Nanobody substitutions at an interface with the toxin HicA

Target, HicA from Campylobacterales: MASKDKLLKRIQNNPKAVSFADLQKLLEYNGFVLDRVKGSHHTFYKGDITFTIPYRKPVKEIYVKIALKFIQGDNQ

Starting nanobody: QVQLVESGGGLVQAGGSLRLSCAASGFISPRSPEYWYRQAPGKEREWVAAIISGGRFEEYADSVKGRFTISRDNAKNTVYLQMNSLKPEDTAVYYCYVESRDEYWGQGTQVTVSA

Co-folded model of the target and the binder:
Amino acid sequence: MASKDKLLKRIQNNPKAVSFADLQKLLEYNGFVLDRVKGSHHTFYKGDITFTIPYRKPVKEIYVKIALKFIQGDNQ
Amino acid sequence: QVQLVESGGGLVQAGGSLRLSCAASGFISPRSPEYWYRQAPGKEREWVAAIISGGRFEEYADSVKGRFTISRDNAKNTVYLQMNSLKPEDTAVYYCYVESRDEYWGQGTQVTVSA
């Protein structure tokens, strides 16, 4: 099983306990690029999608759910 | 450049309803997330609801599930928050937040729920 797949499964299994580093890896594996940081706000782009995640330990669950939606819910 | 105009706040008795609107005056990607947040006096701003993909994804904070509904009218470029069964604990300034290359916040609209 590829490390990318293990990361995805770990995040899916416990979206309330996701580190910012792991969520960033997941996004980057799936074509998002970190463009800028303003304070705690980290802004990622992919095509016409803009997605900003506040840094936190752990990341707030809503941002994990949105990231999973981008990666699993729609076409590429 | 995006400007957000919030409306629909006010004073309402517990059990009542309000509908908030957030009209945007610029391009907002329908694929990017759009949110409602609120901030009660003496508390940190907290997330309330989110919508993406032209309404195909909706999520709610546990404290409002079953009572609040987020929706979007793409033709009017407007996000709504229907708030039903309001409680005094819902008293806060409500903010819309959208992204289109940058982050945009509305000025906020006051919701006050009296016992």

The site spans a helical face of the target (Ile62, Tyr63, Lys65, Ile66, Lys69, Phe70), neighbouring strands (Arg36, His41, Tyr45, Ile49 to Thr52) and a loop carrying Asp48. Initially, the binder's CDR1 reaches from that loop to the helix, CDR2 and nearby framework residues cover the helix, and CDR3 lies along the strands. Numbering is sequential along each chain, not by an antibody scheme. All structures and effects on binding are computed, and none has been tested experimentally.

1. R31S, in CDR1, is predicted to impair binding severely. Serine keeps contact with target Ile49 but loses the arginine's salt bridge to target Asp48, and neighbouring binder residues lose hydrogen bonds. The charge pair probably anchors this loop.

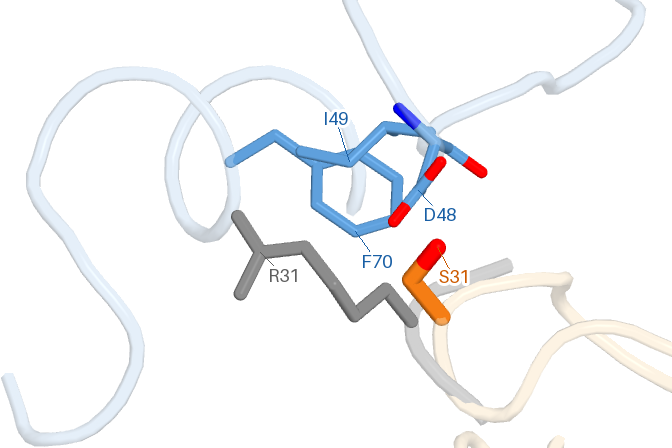
R31S near target Asp48, Ile49 and Phe70, with the old side chain gray, the new one orange and target residues blue. In every panel, a dashed line is a polar contact in that particular model; the description keeps to bonds found in a majority of the models.

2. With S29G, also in CDR1, the modelled interface deteriorates. Binder Ser29 hydrogen-bonds to the side chain and backbone of target Asp48, whereas glycine only grazes it. Binder Arg101 also loses target Tyr45 and Thr50, suggesting that a more flexible CDR1 unsettles CDR3.

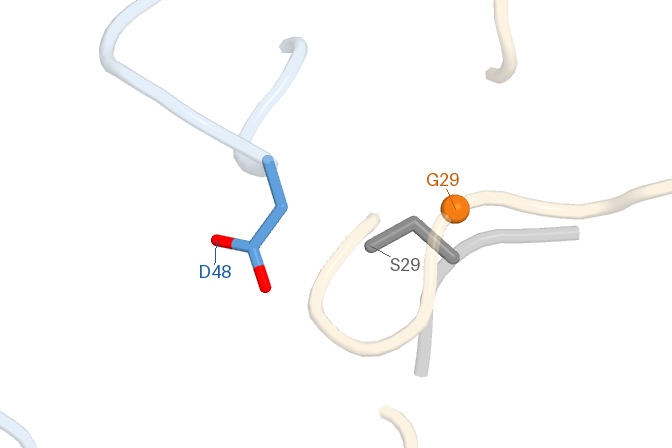
S29G beside target Asp48.

3. P33V/I52L scores far below the working design. In CDR1, valine keeps the proline's contact with target Ile66 but trades Phe51 for Phe70, which the new CDR2 leucine still meets. Binder Ser29 and Ser32 lose hydrogen bonds to the target backbone. Proline's rigidity may matter, but neither substitution is isolated.

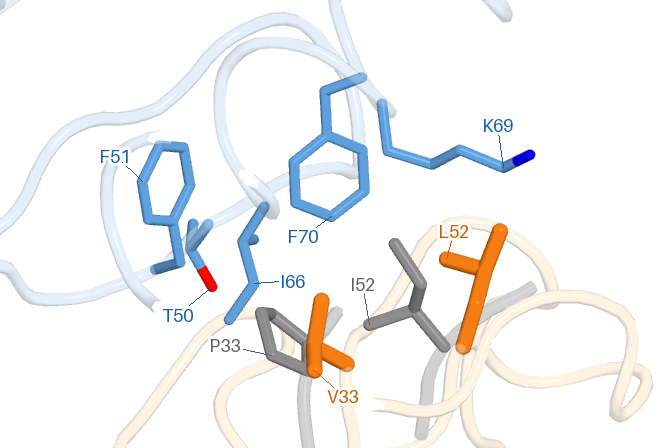
P33V/I52L with target Phe51, Ile66 and Phe70.

4. S53R, in CDR2, is predicted to improve binding and becomes the working design. Neither serine nor arginine touches the target consistently. Binder Pro30 gains contact with target Asp48 while binder Ser29 loses its bond to that side chain. These shifts do not explain the gain.

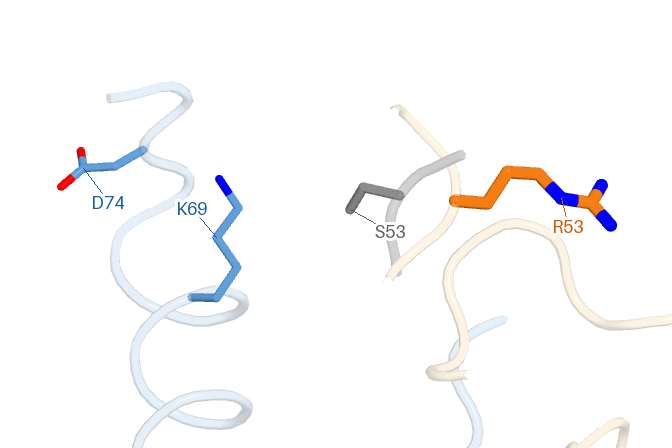
S53R with target Lys69 and Asp74.

5. The CDR1 mutant S29Q/S32T scores below the working design. The serines hydrogen-bond to the backbone of target Asp48 and Thr50, respectively, and neither replacement does. Binder Glu99 also loses contacts along the target strand. The larger side chains may fit poorly so near its backbone.

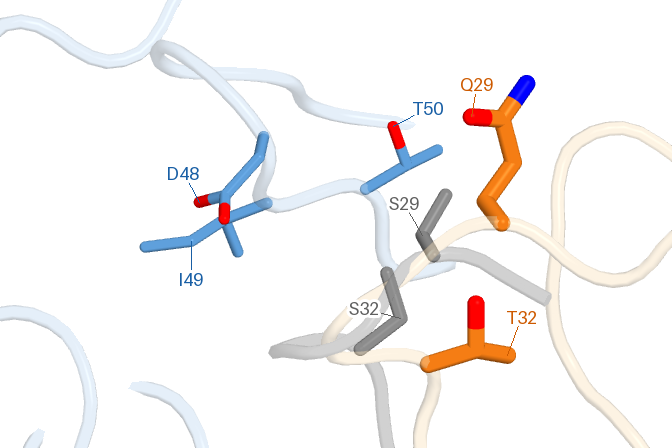
S29Q/S32T with target Asp48, Ile49 and Thr50.

6. E99N, in CDR3, is predicted to impair binding. Glutamate lies against target Thr50, Phe51 and Thr52, bonding to both the side chain and backbone of Thr52. Asparagine retains only Thr52, without the backbone bond. In this background, the shorter side chain apparently reaches less of the strand.

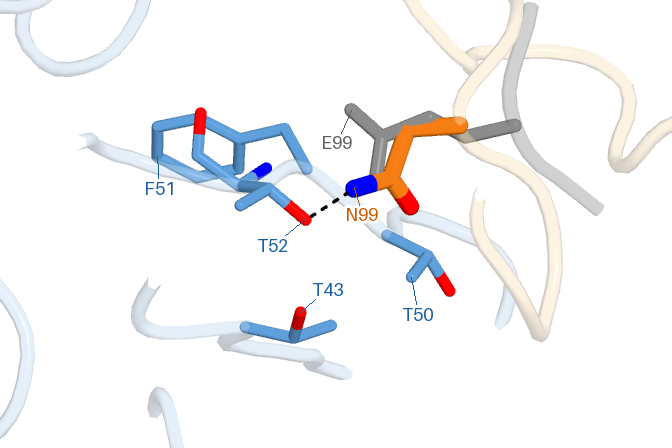
E99N beside target Thr50, Phe51 and Thr52.

7. With G55L/R56N, in CDR2, the modelled interface improves, and both substitutions are carried forward. Where glycine made no lasting contact, leucine rests against target Lys69 and Phe70, and its backbone hydrogen-bonds to Lys69. Binder position 56 stays peripheral. Added nonpolar contact and removal of a positive charge near Lys69 could both contribute.

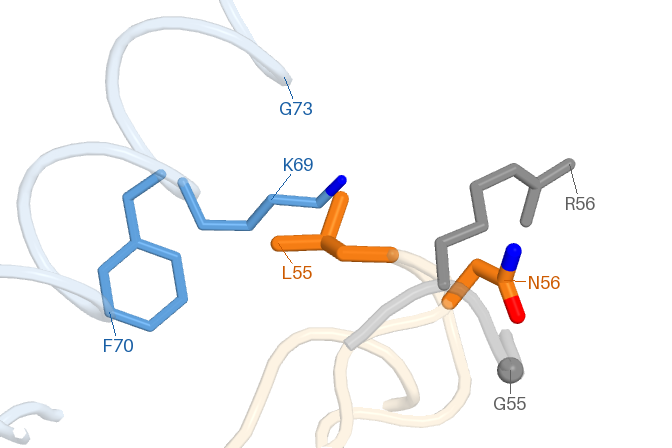
G55L/R56N with target Lys69, Phe70 and Gly73, the old binder laid onto the new pose.

8. L55I/E99N scores below the working design. Isoleucine still covers target Lys69 and Phe70 but lacks the leucine's backbone bond to Lys69. Binder Asn99 again misses the backbone of target Thr52. Since E99N was unfavourable alone, the isoleucine need not be responsible.

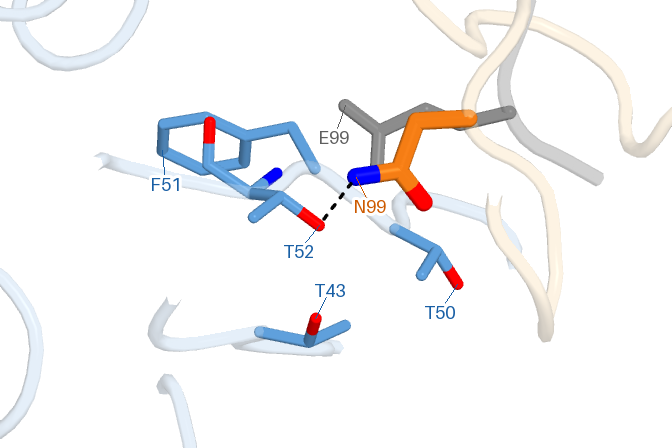
E99N with target Thr43, Thr50, Phe51 and Thr52.

9. Y35V/R101K is predicted to impair binding greatly. In CDR1, valine cannot reach target Tyr63 and Ile66 as tyrosine does. In CDR3, lysine loses the arginine's contact with target Tyr45 and its backbone-mediated bonds to Arg36, Tyr45 and Thr50. Both helix and strands thus lose contact, which a new salt bridge from binder Asp62 to target Lys16 does not offset.

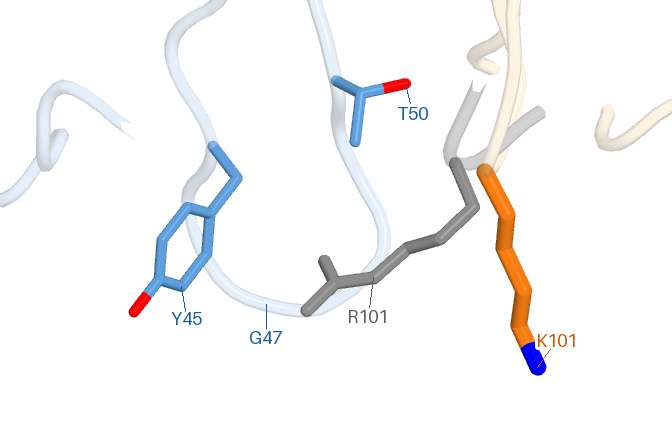
R101K near target Tyr45, Gly47 and Thr50.

10. The modelled interface deteriorates with L55R/R101K. Binder Arg55 keeps target Phe70 and the backbone bond to Lys69, lies less closely against Lys69, and adds a salt bridge to target Asp74. Binder Lys101 bonds only to target Arg36, losing Tyr45 and Thr50. Conserving the charge at 101 appears insufficient to hold the CDR3 backbone in place.

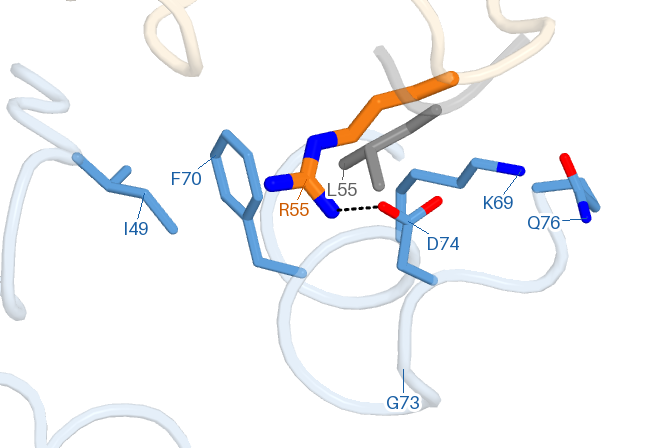
L55R with target Lys69, Phe70 and Asp74.

11. S32A/R101G scores below the working design. Binder Ser32 is by now marginal, and alanine makes no persistent contact. Binder Gly101, like the lysine in the previous mutant, keeps its backbone bond to target Arg36 but loses Tyr45 and Thr50. The arginine side chain may position its own backbone by leaning on Tyr45.

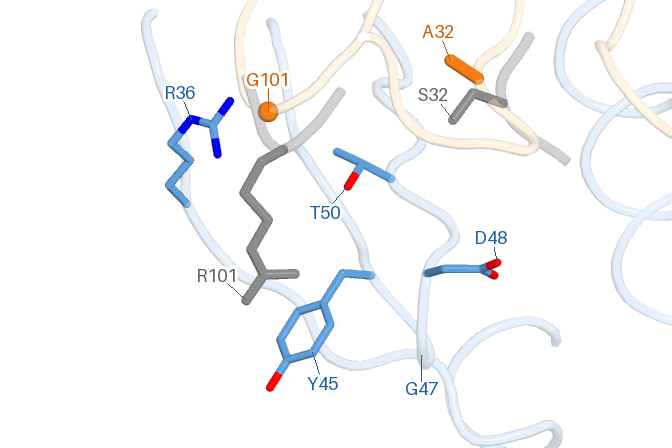
S32A/R101G with target Arg36, Tyr45, Asp48 and Thr50.

12. S29R/Y97W is predicted to impair binding. Binder Arg29 abandons the serine's partner, target Asp48, for Thr50, while tryptophan in CDR3 meets target Thr52 more fully than tyrosine did. Binder Arg101 loses its bond to Thr50, and binder Asp102 its salt bridge to target Arg36. The added bulk may displace CDR3.

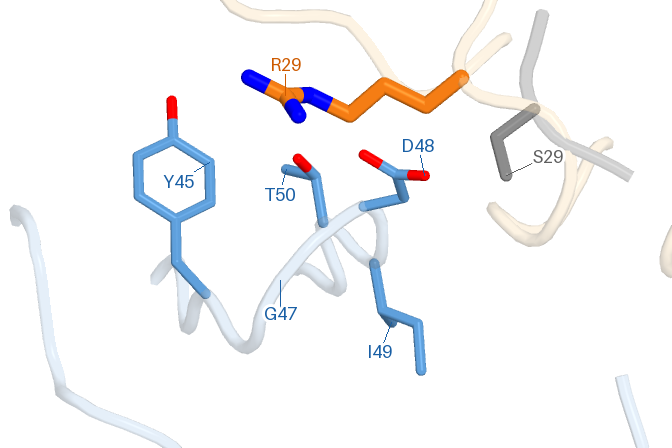
S29R with target Asp48, Ile49 and Thr50.

13. Y97S/E99W leaves the modelled interface about as favourable as before and is not carried forward. Serine removes only a marginal contact with target Thr52. Tryptophan gives up the glutamate's contacts from target Thr50 to Thr52 and meets target His41, Pro54 and Tyr63 instead. Aromatic packing may compensate for the lost hydrogen bonds.

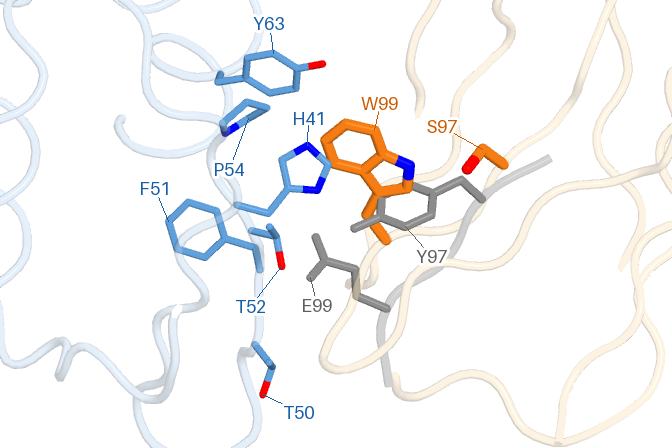
Y97S/E99W with target His41, Thr52, Pro54 and Tyr63.

14. With Y35N/R101L, the modelled interface deteriorates sharply, and the binder adopts a different pose. Asparagine loses target Tyr63 and Ile66 and only brushes Ile62. Leucine loses the arginine's strand contacts and just reaches target His41. As in mutant 9, changing these positions together seems to remove support on both sides of the site.

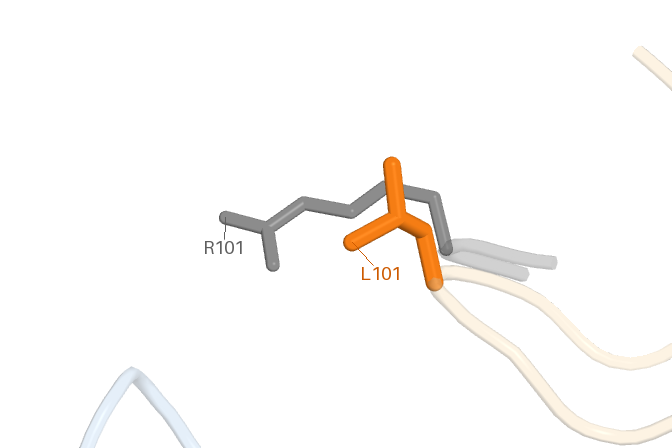
R101L, with the old binder laid onto the new pose and no target residue near enough to draw.

15. The CDR2 mutant I52K/L55F scores far below the working design. It yields no reliable binding arrangement, so new contacts cannot be assigned. Binder Ile52 normally sits against target Ile66 and Phe70, where burying a lysine would probably be costly, although phenylalanine in place of Leu55 could also contribute.

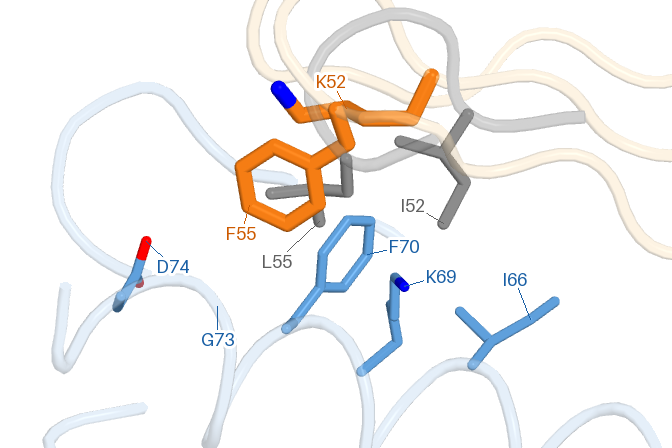
I52K/L55F with target Ile66, Lys69 and Phe70.

16. L55Y/E99H is predicted to impair binding. Tyrosine keeps target Lys69 and Phe70 and bonds to Asp74, but lacks the leucine's backbone bond to Lys69. Histidine retains the glutamate's neighbours and adds target Thr43, yet loses the bond to the Thr52 backbone. The additional contacts apparently do not compensate.

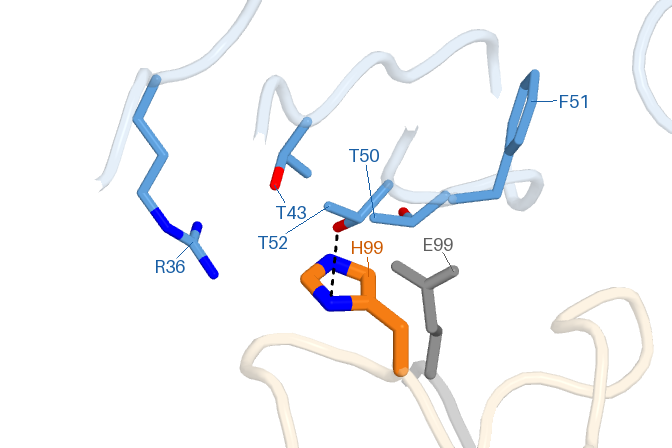
E99H with target Thr43, Thr50, Phe51 and Thr52.

17. E99N/S100E, in CDR3, scores above the working design and replaces it. Asparagine now reproduces the glutamate's contacts with target Thr50, Phe51 and Thr52, including the bond to the Thr52 backbone. Binder Glu100, like the serine, only skims Thr50. The contacts do not explain the gain, but the contrast with mutants 6 and 8 suggests that Glu100 helps Asn99 indirectly.

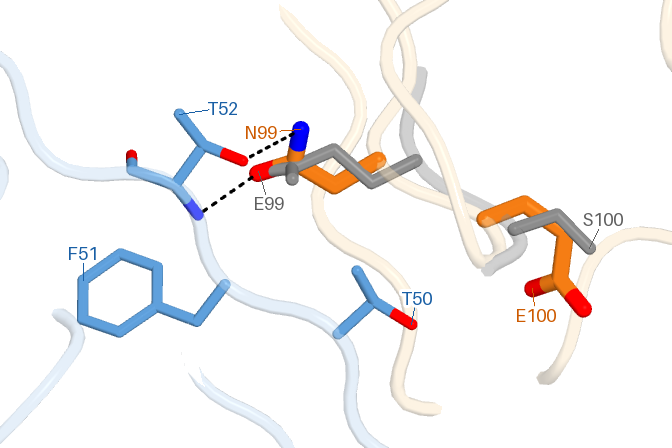
E99N/S100E beside target Thr50, Phe51 and Thr52.

18. With the reversion N99E, the modelled interface deteriorates markedly. Glutamate loses target Thr50, Phe51 and the Thr52 backbone, keeping only its other contacts with Thr52, and binder Arg101 loses target Tyr45 and Thr50. Asn99 is therefore favoured when Glu100 is present, perhaps because adjacent glutamates repel each other and distort an already acidic loop.

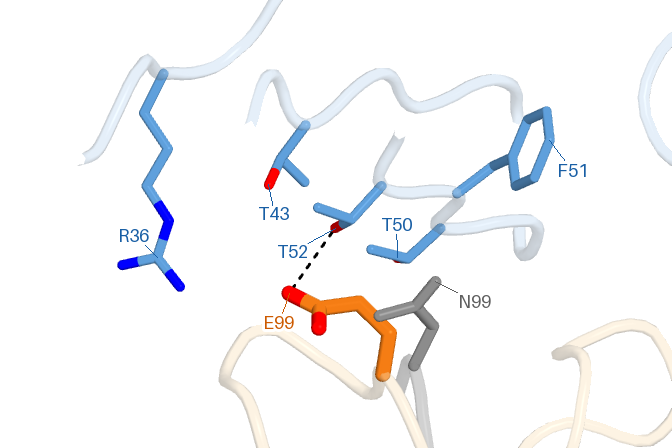
N99E with target Arg36, Thr50, Phe51 and Thr52.

The best design overall is mutant 17, carrying S53R/G55L/R56N/E99N/S100E. It scores far above the starting nanobody, and its interface is predicted with confidence.

Final sequence: QVQLVESGGGLVQAGGSLRLSCAASGFISPRSPEYWYRQAPGKEREWVAAIIRGLNFEEYADSVKGRFTISRDNAKNTVYLQMNSLKPEDTAVYYCYVNERDEYWGQGTQVTVSA

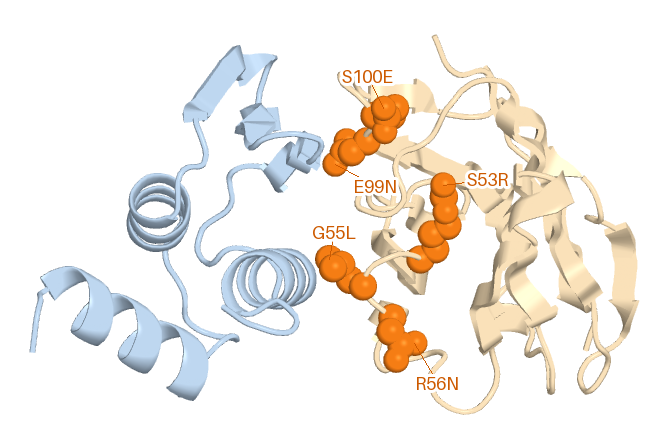
The final complex, with the target pale blue, the binder pale orange and side chains that differ from the start as orange spheres.

On the target helix, the predictions favor nonpolar and aromatic side chains: binder Tyr35 against Tyr63 and Ile66, Ile52 against Ile66 and Phe70, and Leu55 against Lys69 and Phe70, with Pro33 also at Phe70. Binder Tyr37, Trp47, Ala50, Phe57 and Glu59 complete this face, the last pairing with target Lys65, but none is varied here.

At the target's Asp48 loop, the predictions favor a positive partner, binder Arg31, beside the small, polar Ser29. Along the target strands, they favor binder Arg101 against Tyr45, hydrogen-bonding through its backbone, and a residue at 99 that bonds to the side chain and backbone of Thr52, preferably asparagine accompanied by Glu100. Binder Asp102 and Glu103 meet target Arg36 and His41. Binder Arg53 is favoured for reasons the contacts do not reveal.

The predictions argue against removing the Arg31 charge, replacing Ser29, or placing glutamates at both 99 and 100. On evidence from combined substitutions only, they also discourage shrinking Tyr35, replacing Arg101 and introducing a charge at 52. New contacts at the edge of the site do not make up for disturbing its core in these models.